# Recognition of a YafO family toxin by a helical minibinder

The target, a Providencia YafO family toxin from a type II toxin-antitoxin system: MPIVTITPRYKDNGVYRKYAAKLSAALNGSSLSGYVGKFADFRNSAIARQSFIEKVHIKTPNEKPWDGETRQAVRVSDNFLVFCKHCMYANIQSLIIKRY

The starting binder, 79 residues long: GPLTPRERHDEMTDFALDRFLKVARDAVEAGETDEDVIEAAAAKTIDDVTDESIRSTVLAGFQQFMRYARMKAAEAEGS

A model of the two together, with the target as the first chain:
């Protein structure tokens, strides 16, 4: 069970702390928040994968959360958290808002 | 079929990150330890990228790469 941490720059940020709790519940299998979606990686970067850099799709607070019936594997969004999962830790680095 | 806008954006992000990290990896392997020096060298590979979400993702990935690289170096010294 990984311990979810947050990069020092954002460790006291309330939004990051709320996502950290939701990520922890998802990774530990205890619950799946409607604001947490599909886990993904940076598939076209072998170096990123070898460094255990991942992302997870999220809904922002302004967005309608995924219905509980929606399987996690199909929960795709325009926003994500970048995190690194290695050994006993999952370290949240940044919240990313995509613009097309 | 053709990539959706989301898929195209993801692909562009992955390739920008990969270019950036290749320079970072080469610098680390060459013995450079100053993260700011490494970042400056790698940033040249994405000078043409103006999308802020891509740039932010690349920098986040770089910071995690450097943390991982330093952790591996510390583990090697501890053995």
């Amino acid at each position: 069970m990984p311990i979810v941490t947050i990069t020092p720059r954002y460790k006291d940020n309330g939004v990051y702390r709320k996502y950290a709790a939701k990520l922890s519940a998802a990774l530990n299998g205890s619950s799946l928040s409607g604001y947490v979606g599909k886990f993904a990686d940076f598939r076209n970067s072998a170096i990123a994968r070898q460094s255990f850099i991942e992302k997870v799709h999220i809904k922002t607070p302004n967005e309608k959360p995924w219905d509980g019936e929606t399987r996690q594997a199909v929960r795709v969004s325009d926003n994500f958290l970048v995190f690194c999962k290695h050994c006993m830790y999952a370290n949240i680095q940044s919240l990313i808002i995509k613009r097309y | 079929g053709p990539l959706t806008p989301r898929e195209r954006h993801d692909e562009m992000t992955d390739f920008a990150l990969d270019r950036f990290l290749k320079v970072a990896r080469d610098a680390v392997e060459a013995g450079e330890t100053d993260e700011d020096v490494i970042e400056a060298a790698a940033a040249k590979t994405i000078d043409d990228v103006t999308d802020e979400s891509i740039r932010s993702t690349v920098l986040a990935g770089f910071q995690q790469f450097m943390r991982y690289a330093r952790m591996k170096a510390a583990e090697a010294e501890g053995s």

The binder's first helix lies along target residues Phe42 to Ala48 and sets charged groups against Lys55, Asp78 and Lys98. Its third helix covers the target's strand residues Ile53, Val82 and Cys84. Nothing here is measured: all structures and effects on binding are computed. Each variant mutates the working design, the best binder so far.

## The polar contacts and their neighbors

Relative to the starting design, Asp10 to Tyr with Ala60 to Phe gives a far poorer predicted binder. No reliable pose emerges. Tyrosine cannot keep Asp10's salt bridges to target Lys55 and Lys98, and phenylalanine may crowd target Val82; either could be responsible.

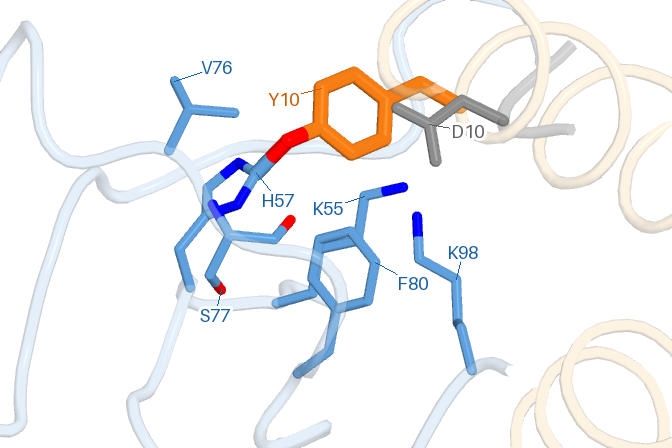
Asp10 to Tyr near target Lys55 and Lys98, with the old side chain gray, the new one orange and target residues blue. Only one of the repeated predictions is pictured each time, with dashes for its possible hydrogen bonds; the text follows the consensus of the predictions, so the two can differ.

Asp18 to Glu with Arg67 to Pro is predicted to favor binding. Glu18 keeps the hydrogen bond to target Ser45 and, being longer, also bonds to the backbone of Ala46 and Ile47. Backbone amides at a helix's start suit a carboxylate, which plausibly explains the gain, although the mutations are not separated. Pro67 gives up arginine's contact with target Asn91. Both enter the working design.

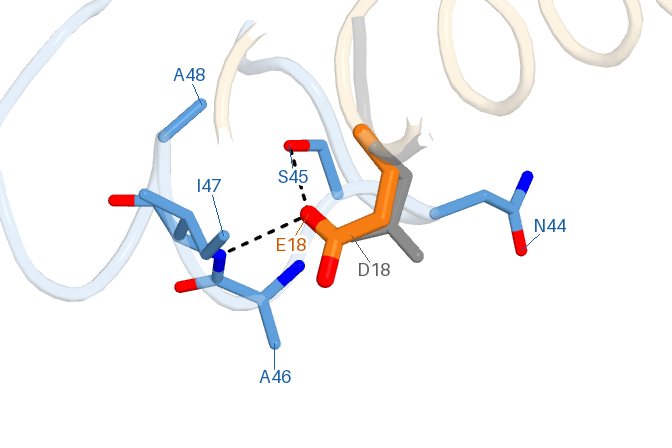
Asp18 to Glu beside target Ser45, Ala46 and Ile47.

For Asp14 to Arg with Gln63 to His, predicted binding is much worsened. The model cannot place this binder with confidence. Asp14 hydrogen-bonds to the backbone of target Arg43 and Asn44, probably as an acceptor, a role arginine cannot fill. Gln63 had only rested against target Leu95.

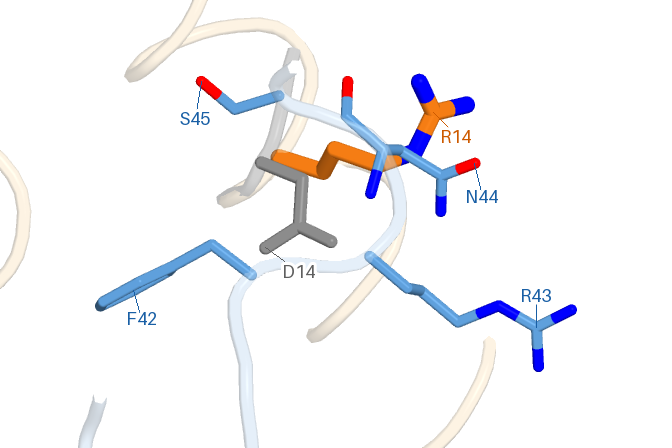
Asp14 to Arg, overlaid on the earlier pose, with target Phe42 to Ser45.

Together, Asp10 to Gly, Leu17 to Glu and Arg25 to Met make a much poorer predicted binder, with no dependable pose. Glycine removes the salt bridge to target Lys55 and tends to loosen helices, while glutamate brings charge where leucine covered target Phe42. Methionine's effect on the contact with target Ile47 is unknown.

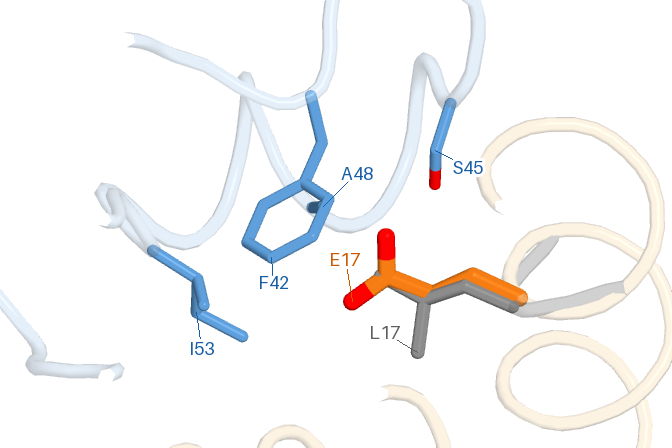
Leu17 to Glu, overlaid on the earlier pose, near target Phe42 and Ala48.

The combination of Glu18 to Ser, Leu21 to Phe and Glu35 to Gln is strongly unfavorable in the model, leaving the pose uncertain. Serine is probably too short for Glu18's backbone bonds, and phenylalanine may not fit Leu21's place against target Ile47 and Ala48. Glu35 had no stable contact.

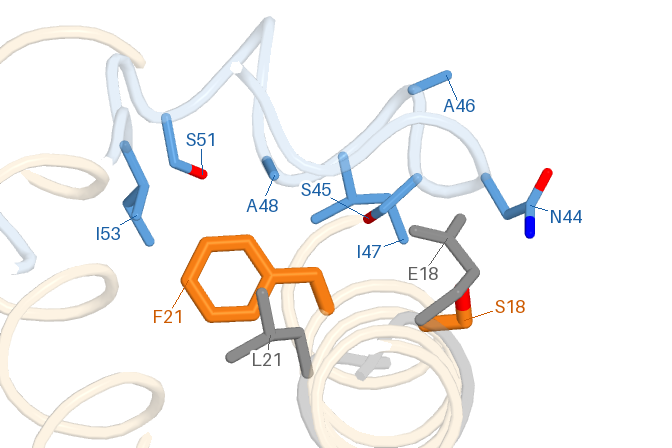
Glu18 to Ser and Leu21 to Phe beside target Ser45, Ile47 and Ala48.

## The strand surface and the Phe42 loop

With Gln64 to Met and Phe65 to Tyr, predicted binding improves. Met64 forfeits a hydrogen bond to the backbone of target Cys84, but keeps the packing on Ile53, Val82, Phe83 and Cys84 and adds Asn91. A flexible, nonpolar chain seems suited to this largely hydrophobic surface. Tyr65 retains target Ile47 and Ser51 and gains Ile53. The pair is carried forward.

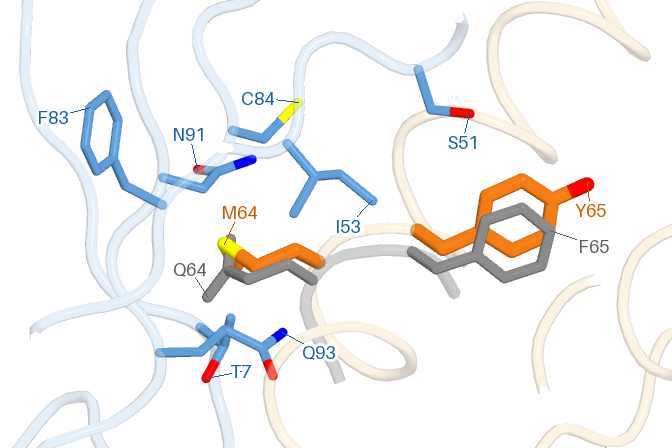
Gln64 to Met and Phe65 to Tyr with target Ser51, Ile53, Phe83 and Cys84.

Asp14 to Asn with Leu17 to Ile makes the binder a far poorer predicted partner. Conservative as both look, no credible pose remains. Neutral asparagine may hold the backbone of target Arg43 and Asn44 less well, and isoleucine's branching may spoil the fit against Phe42.

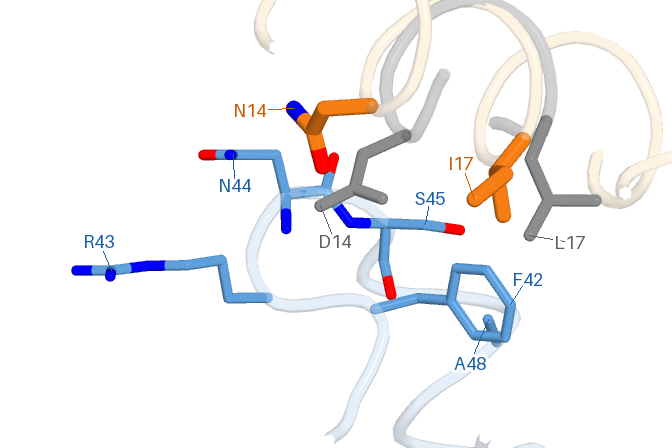
Asp14 to Asn and Leu17 to Ile, overlaid on the earlier pose, near target Phe42 and Asn44.

Leu21 to Phe with Met64 to Lys is computed to be highly unfavorable, and the binder's placement is unresolved. Lysine would bury a charge against target Ile53 and Val82, while the ring again risks crowding target Ile47 and Ala48.

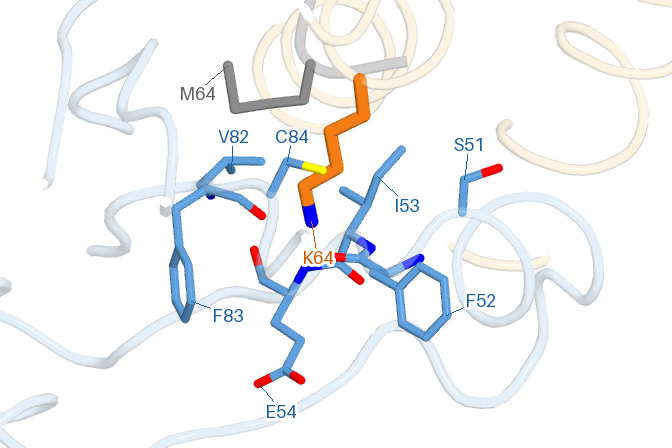
Met64 to Lys, overlaid on the earlier pose, near target Ile53, Val82 and Cys84.

## The rim near Asp78 and the central packing

For Arg6 to Trp, His9 to Arg and Tyr65 to His, the predicted verdict is worsened binding. Trp6 lies against target His57 and Val76 but loses the salt bridge to Asp78 and the backbone bond to Ser77. The new arginine only grazes target Asp78, where histidine packed on Lys98 and Tyr100. His65 hydrogen-bonds to target Ser51 but abandons Ile47 and Ile53, so lost packing may contribute.

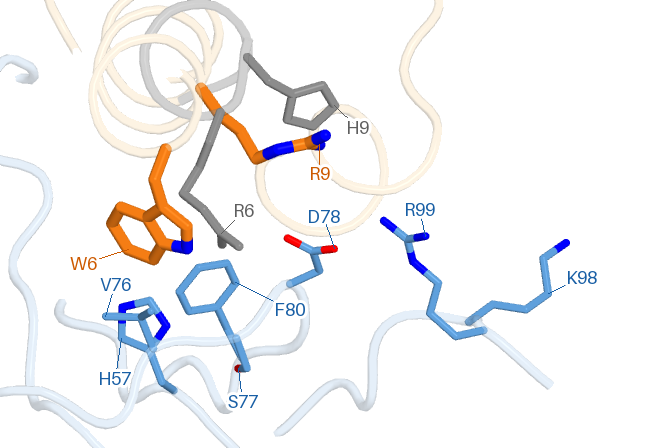
Arg6 to Trp and His9 to Arg near target Val76, Asp78 and Lys98.

Relative to the working design, Arg6 to Glu with Pro67 to Asp gives an equivalent predicted binder. Glu6 loses the bonds to target Ser77 and Asp78, while Asp67 gains a hydrogen bond to target Thr7 and a salt bridge to Arg9. Gains and losses may cancel, and neither mutation is kept.

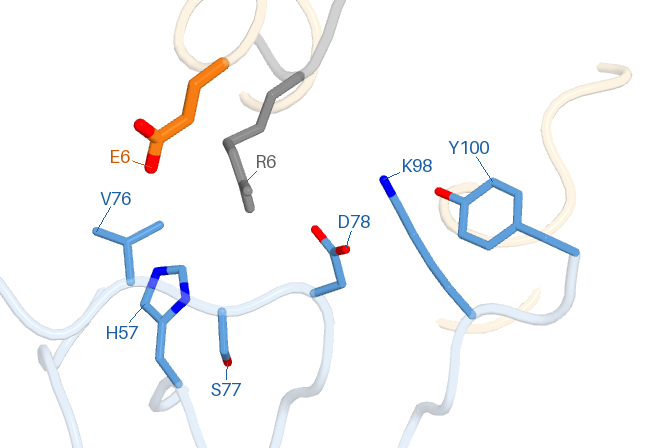
Arg6 to Glu near target His57, Val76 and Asp78.

Leu21 to Arg with Thr57 to Ser is expected to be very unfavorable; no trustworthy pose is found. Arginine brings charge to the nonpolar contact with target Ile47 and Ala48, and serine lacks a methyl group that may help Thr57 cover target Phe42.

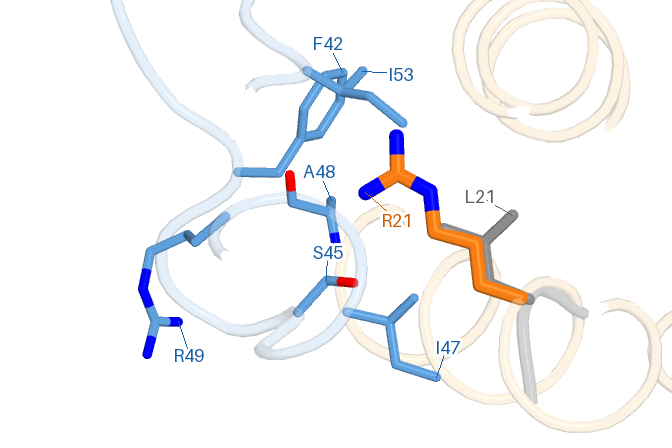
Leu21 to Arg, overlaid on the earlier pose, near target Ile47 and Ala48.

After Arg6 to Tyr, Asp14 to Gln and Thr57 to Tyr, predicted binding worsens sharply and the pose is undefined. Other replacements of Arg6 left a pose intact, so suspicion falls on the loss of Asp14's carboxylate or on Tyr57 crowding target Phe42.

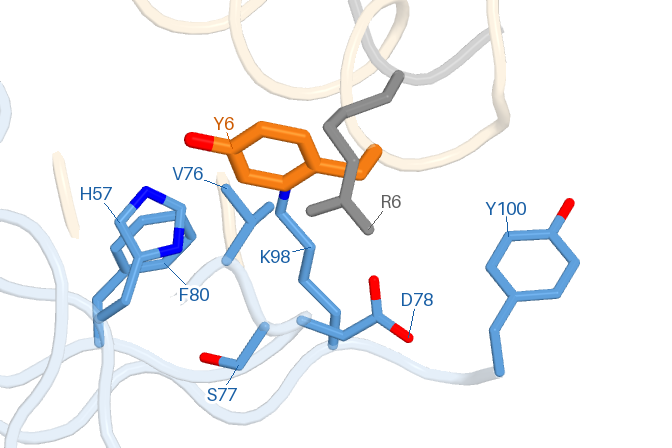
Arg6 to Tyr near target Val76, Ser77 and Asp78.

## The face of the third helix

Met64 to Glu with Tyr65 to Phe makes a far poorer binder in the model, with no settled pose. Phenylalanine served at position 65 in earlier designs, so the likelier cause is a carboxylate pressed against target Ile53, Val82 and Phe83.

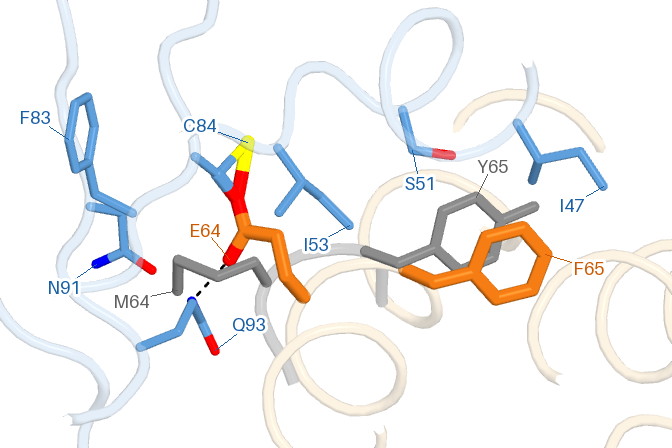
Met64 to Glu and Tyr65 to Phe with target Ile47, Ile53 and Phe83.

Arg25 to Asn with Ala60 to Met is predicted to be unfavorable. The shorter Asn25 no longer reaches target Ile47. Met60 adds target Ile97 to its contact with Val82, but Tyr65 slips off target Ser51 and Ile53, and Met64 off Asn91, suggesting a displaced helix.

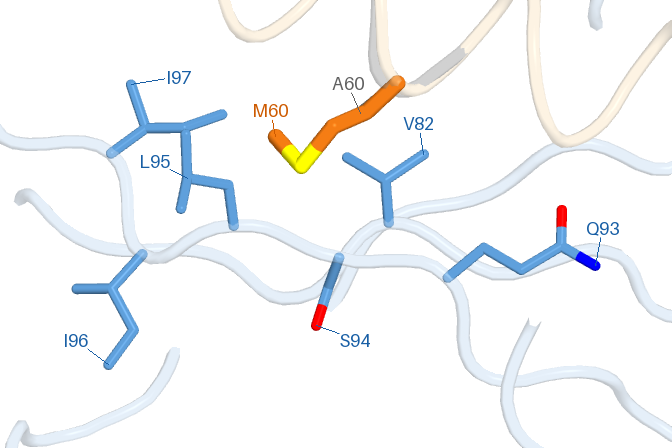
Ala60 to Met near target Val82 and Ile97.

With Met64 to Gln, Tyr65 to Met and Tyr68 to Thr, computed binding is greatly worsened, and no convincing pose survives. Gln64 was tolerated earlier, which points toward the loss of the rings. Tyr65 covered target Ile47, Ser51 and Ile53; Tyr68 packed against target Phe52 and His86 and bonded to the Gln50 backbone.

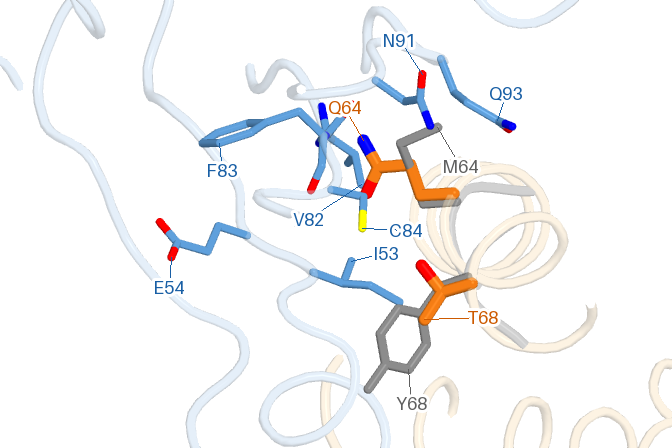
Met64 to Gln and Tyr68 to Thr, overlaid on the earlier pose, with target Ile53, Val82 and Cys84.

Glu52 to Pro, Leu59 to Glu and Gln63 to Leu together make a better predicted binder. Where leucine had no lasting contact, Glu59 forms a salt bridge to target Arg9 and a hydrogen bond to Tyr10. Leu63 leaves target Gln93 to pack against that same pair, and the binder's Glu39 also engages target Arg9. Pro52, like the glutamate before it, makes no steady contact. The expanded interface probably explains the gain, and all three join the working design.

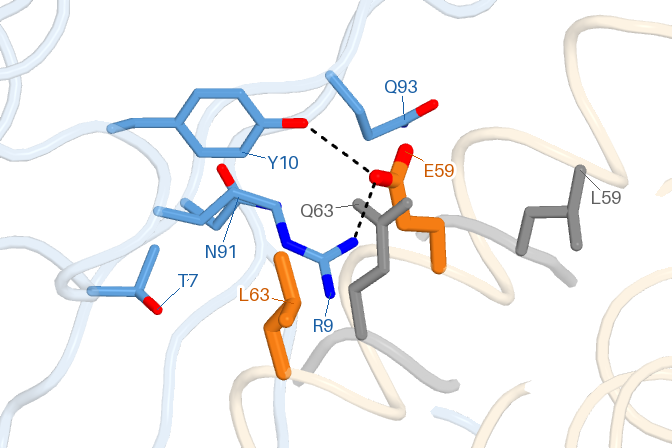
Gln63 to Leu and Leu59 to Glu beside target Arg9 and Tyr10.

## Around Ile47 and Val82

Asp10 to Gln, Leu21 to Trp and Arg25 to Phe are jointly very unfavorable for predicted binding, and the pose is again unreliable. Glutamine cannot form the salt bridge to target Lys55, and the large rings may overfill the space around Ile47.

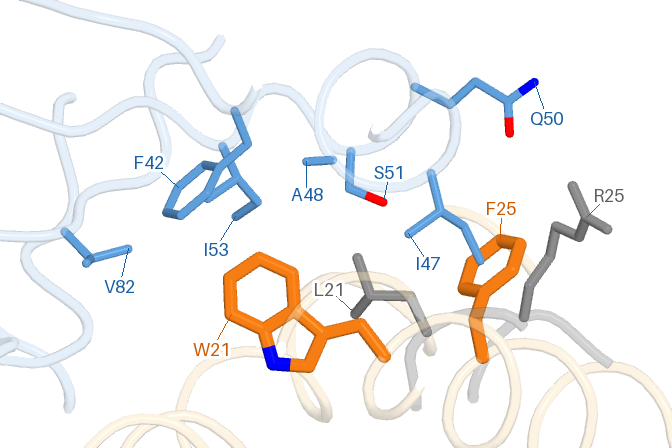
Leu21 to Trp and Arg25 to Phe near target Ile47 and Ala48.

For Glu18 to Val with Ala60 to Phe, predicted binding is much worsened. Val18 still touches target Ser45 but loses the hydrogen bonds to Ser45, Ala46 and Ile47. Phe60 adds packing on target Tyr10 and Ile96, which either fails to compensate or itself strains the fit.

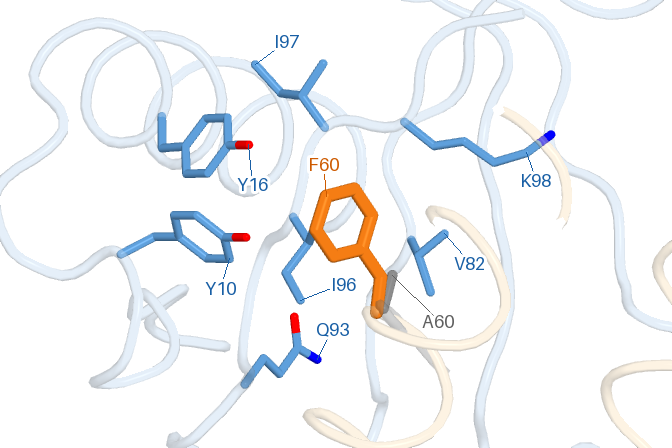
Ala60 to Phe among target Tyr10, Val82 and Ile96.

Ala60 to Leu with Met71 to Ser leaves an equivalent predicted binder and is not adopted. Leu60 extends from target Val82 to Tyr10, Gln93, Leu95 and Ile97, while Ser71 trades target His86 for Tyr89. Position 60 thus accepts some bulk, though the contacts do not explain why the extra packing brings no net gain.

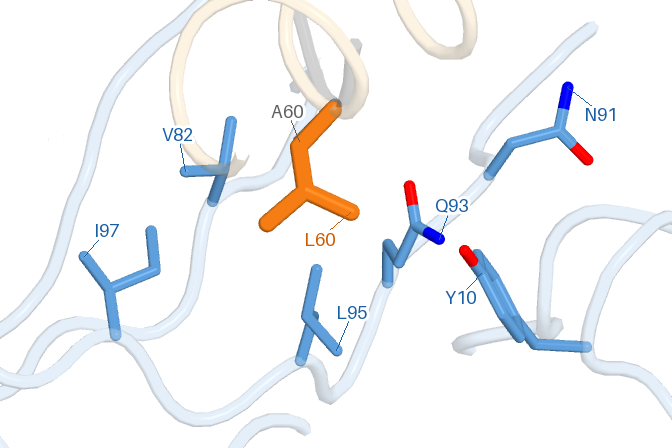
Ala60 to Leu among target Tyr10, Val82, Leu95 and Ile97.

## What the target asks of a binder

The best design carries Glu18, Pro52, Glu59, Leu63, Met64, Tyr65 and Pro67. Its modelled interface is confident, and it is predicted to bind far better than the start.

Its sequence: GPLTPRERHDEMTDFALERFLKVARDAVEAGETDEDVIEAAAAKTIDDVTDPSIRSTVEAGFLMYMPYARMKAAEAEGS

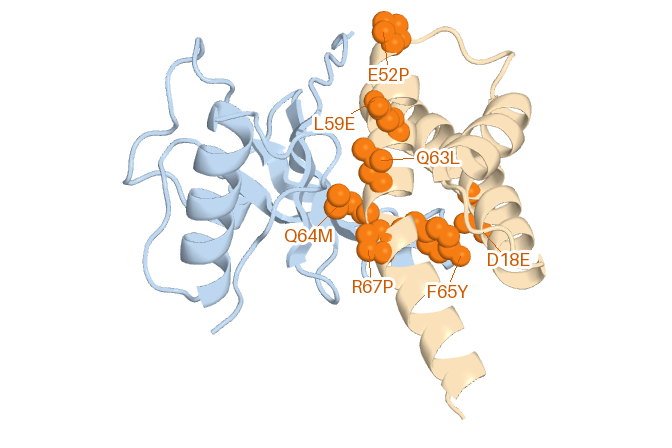
The final complex, target pale blue and binder pale orange, with side chains changed from the start as orange spheres.

Because the mutations come in groups, each position's role is an inference. On the first helix, the predictions favor carboxylates: Asp10 for target Lys55, Asp14 for the backbone of Arg43 and Asn44, and Glu18 for Ser45 to Ile47. They also favor leucines at binder positions 17 and 21, against target Phe42, Ile47 and Ala48.

On the third helix, they favor flexible, nonpolar Met64 over the target's strands, aromatic rings at 65 and 68 around target Ser51, and Glu59 with Leu63 against target Arg9 and Tyr10. Binder positions 6 and 67 appear more forgiving.

The predictions argue against charge at binder positions 17, 21 and 64, large rings at 21, 57 and 60, and removal of the carboxylates at 10, 14 and 18.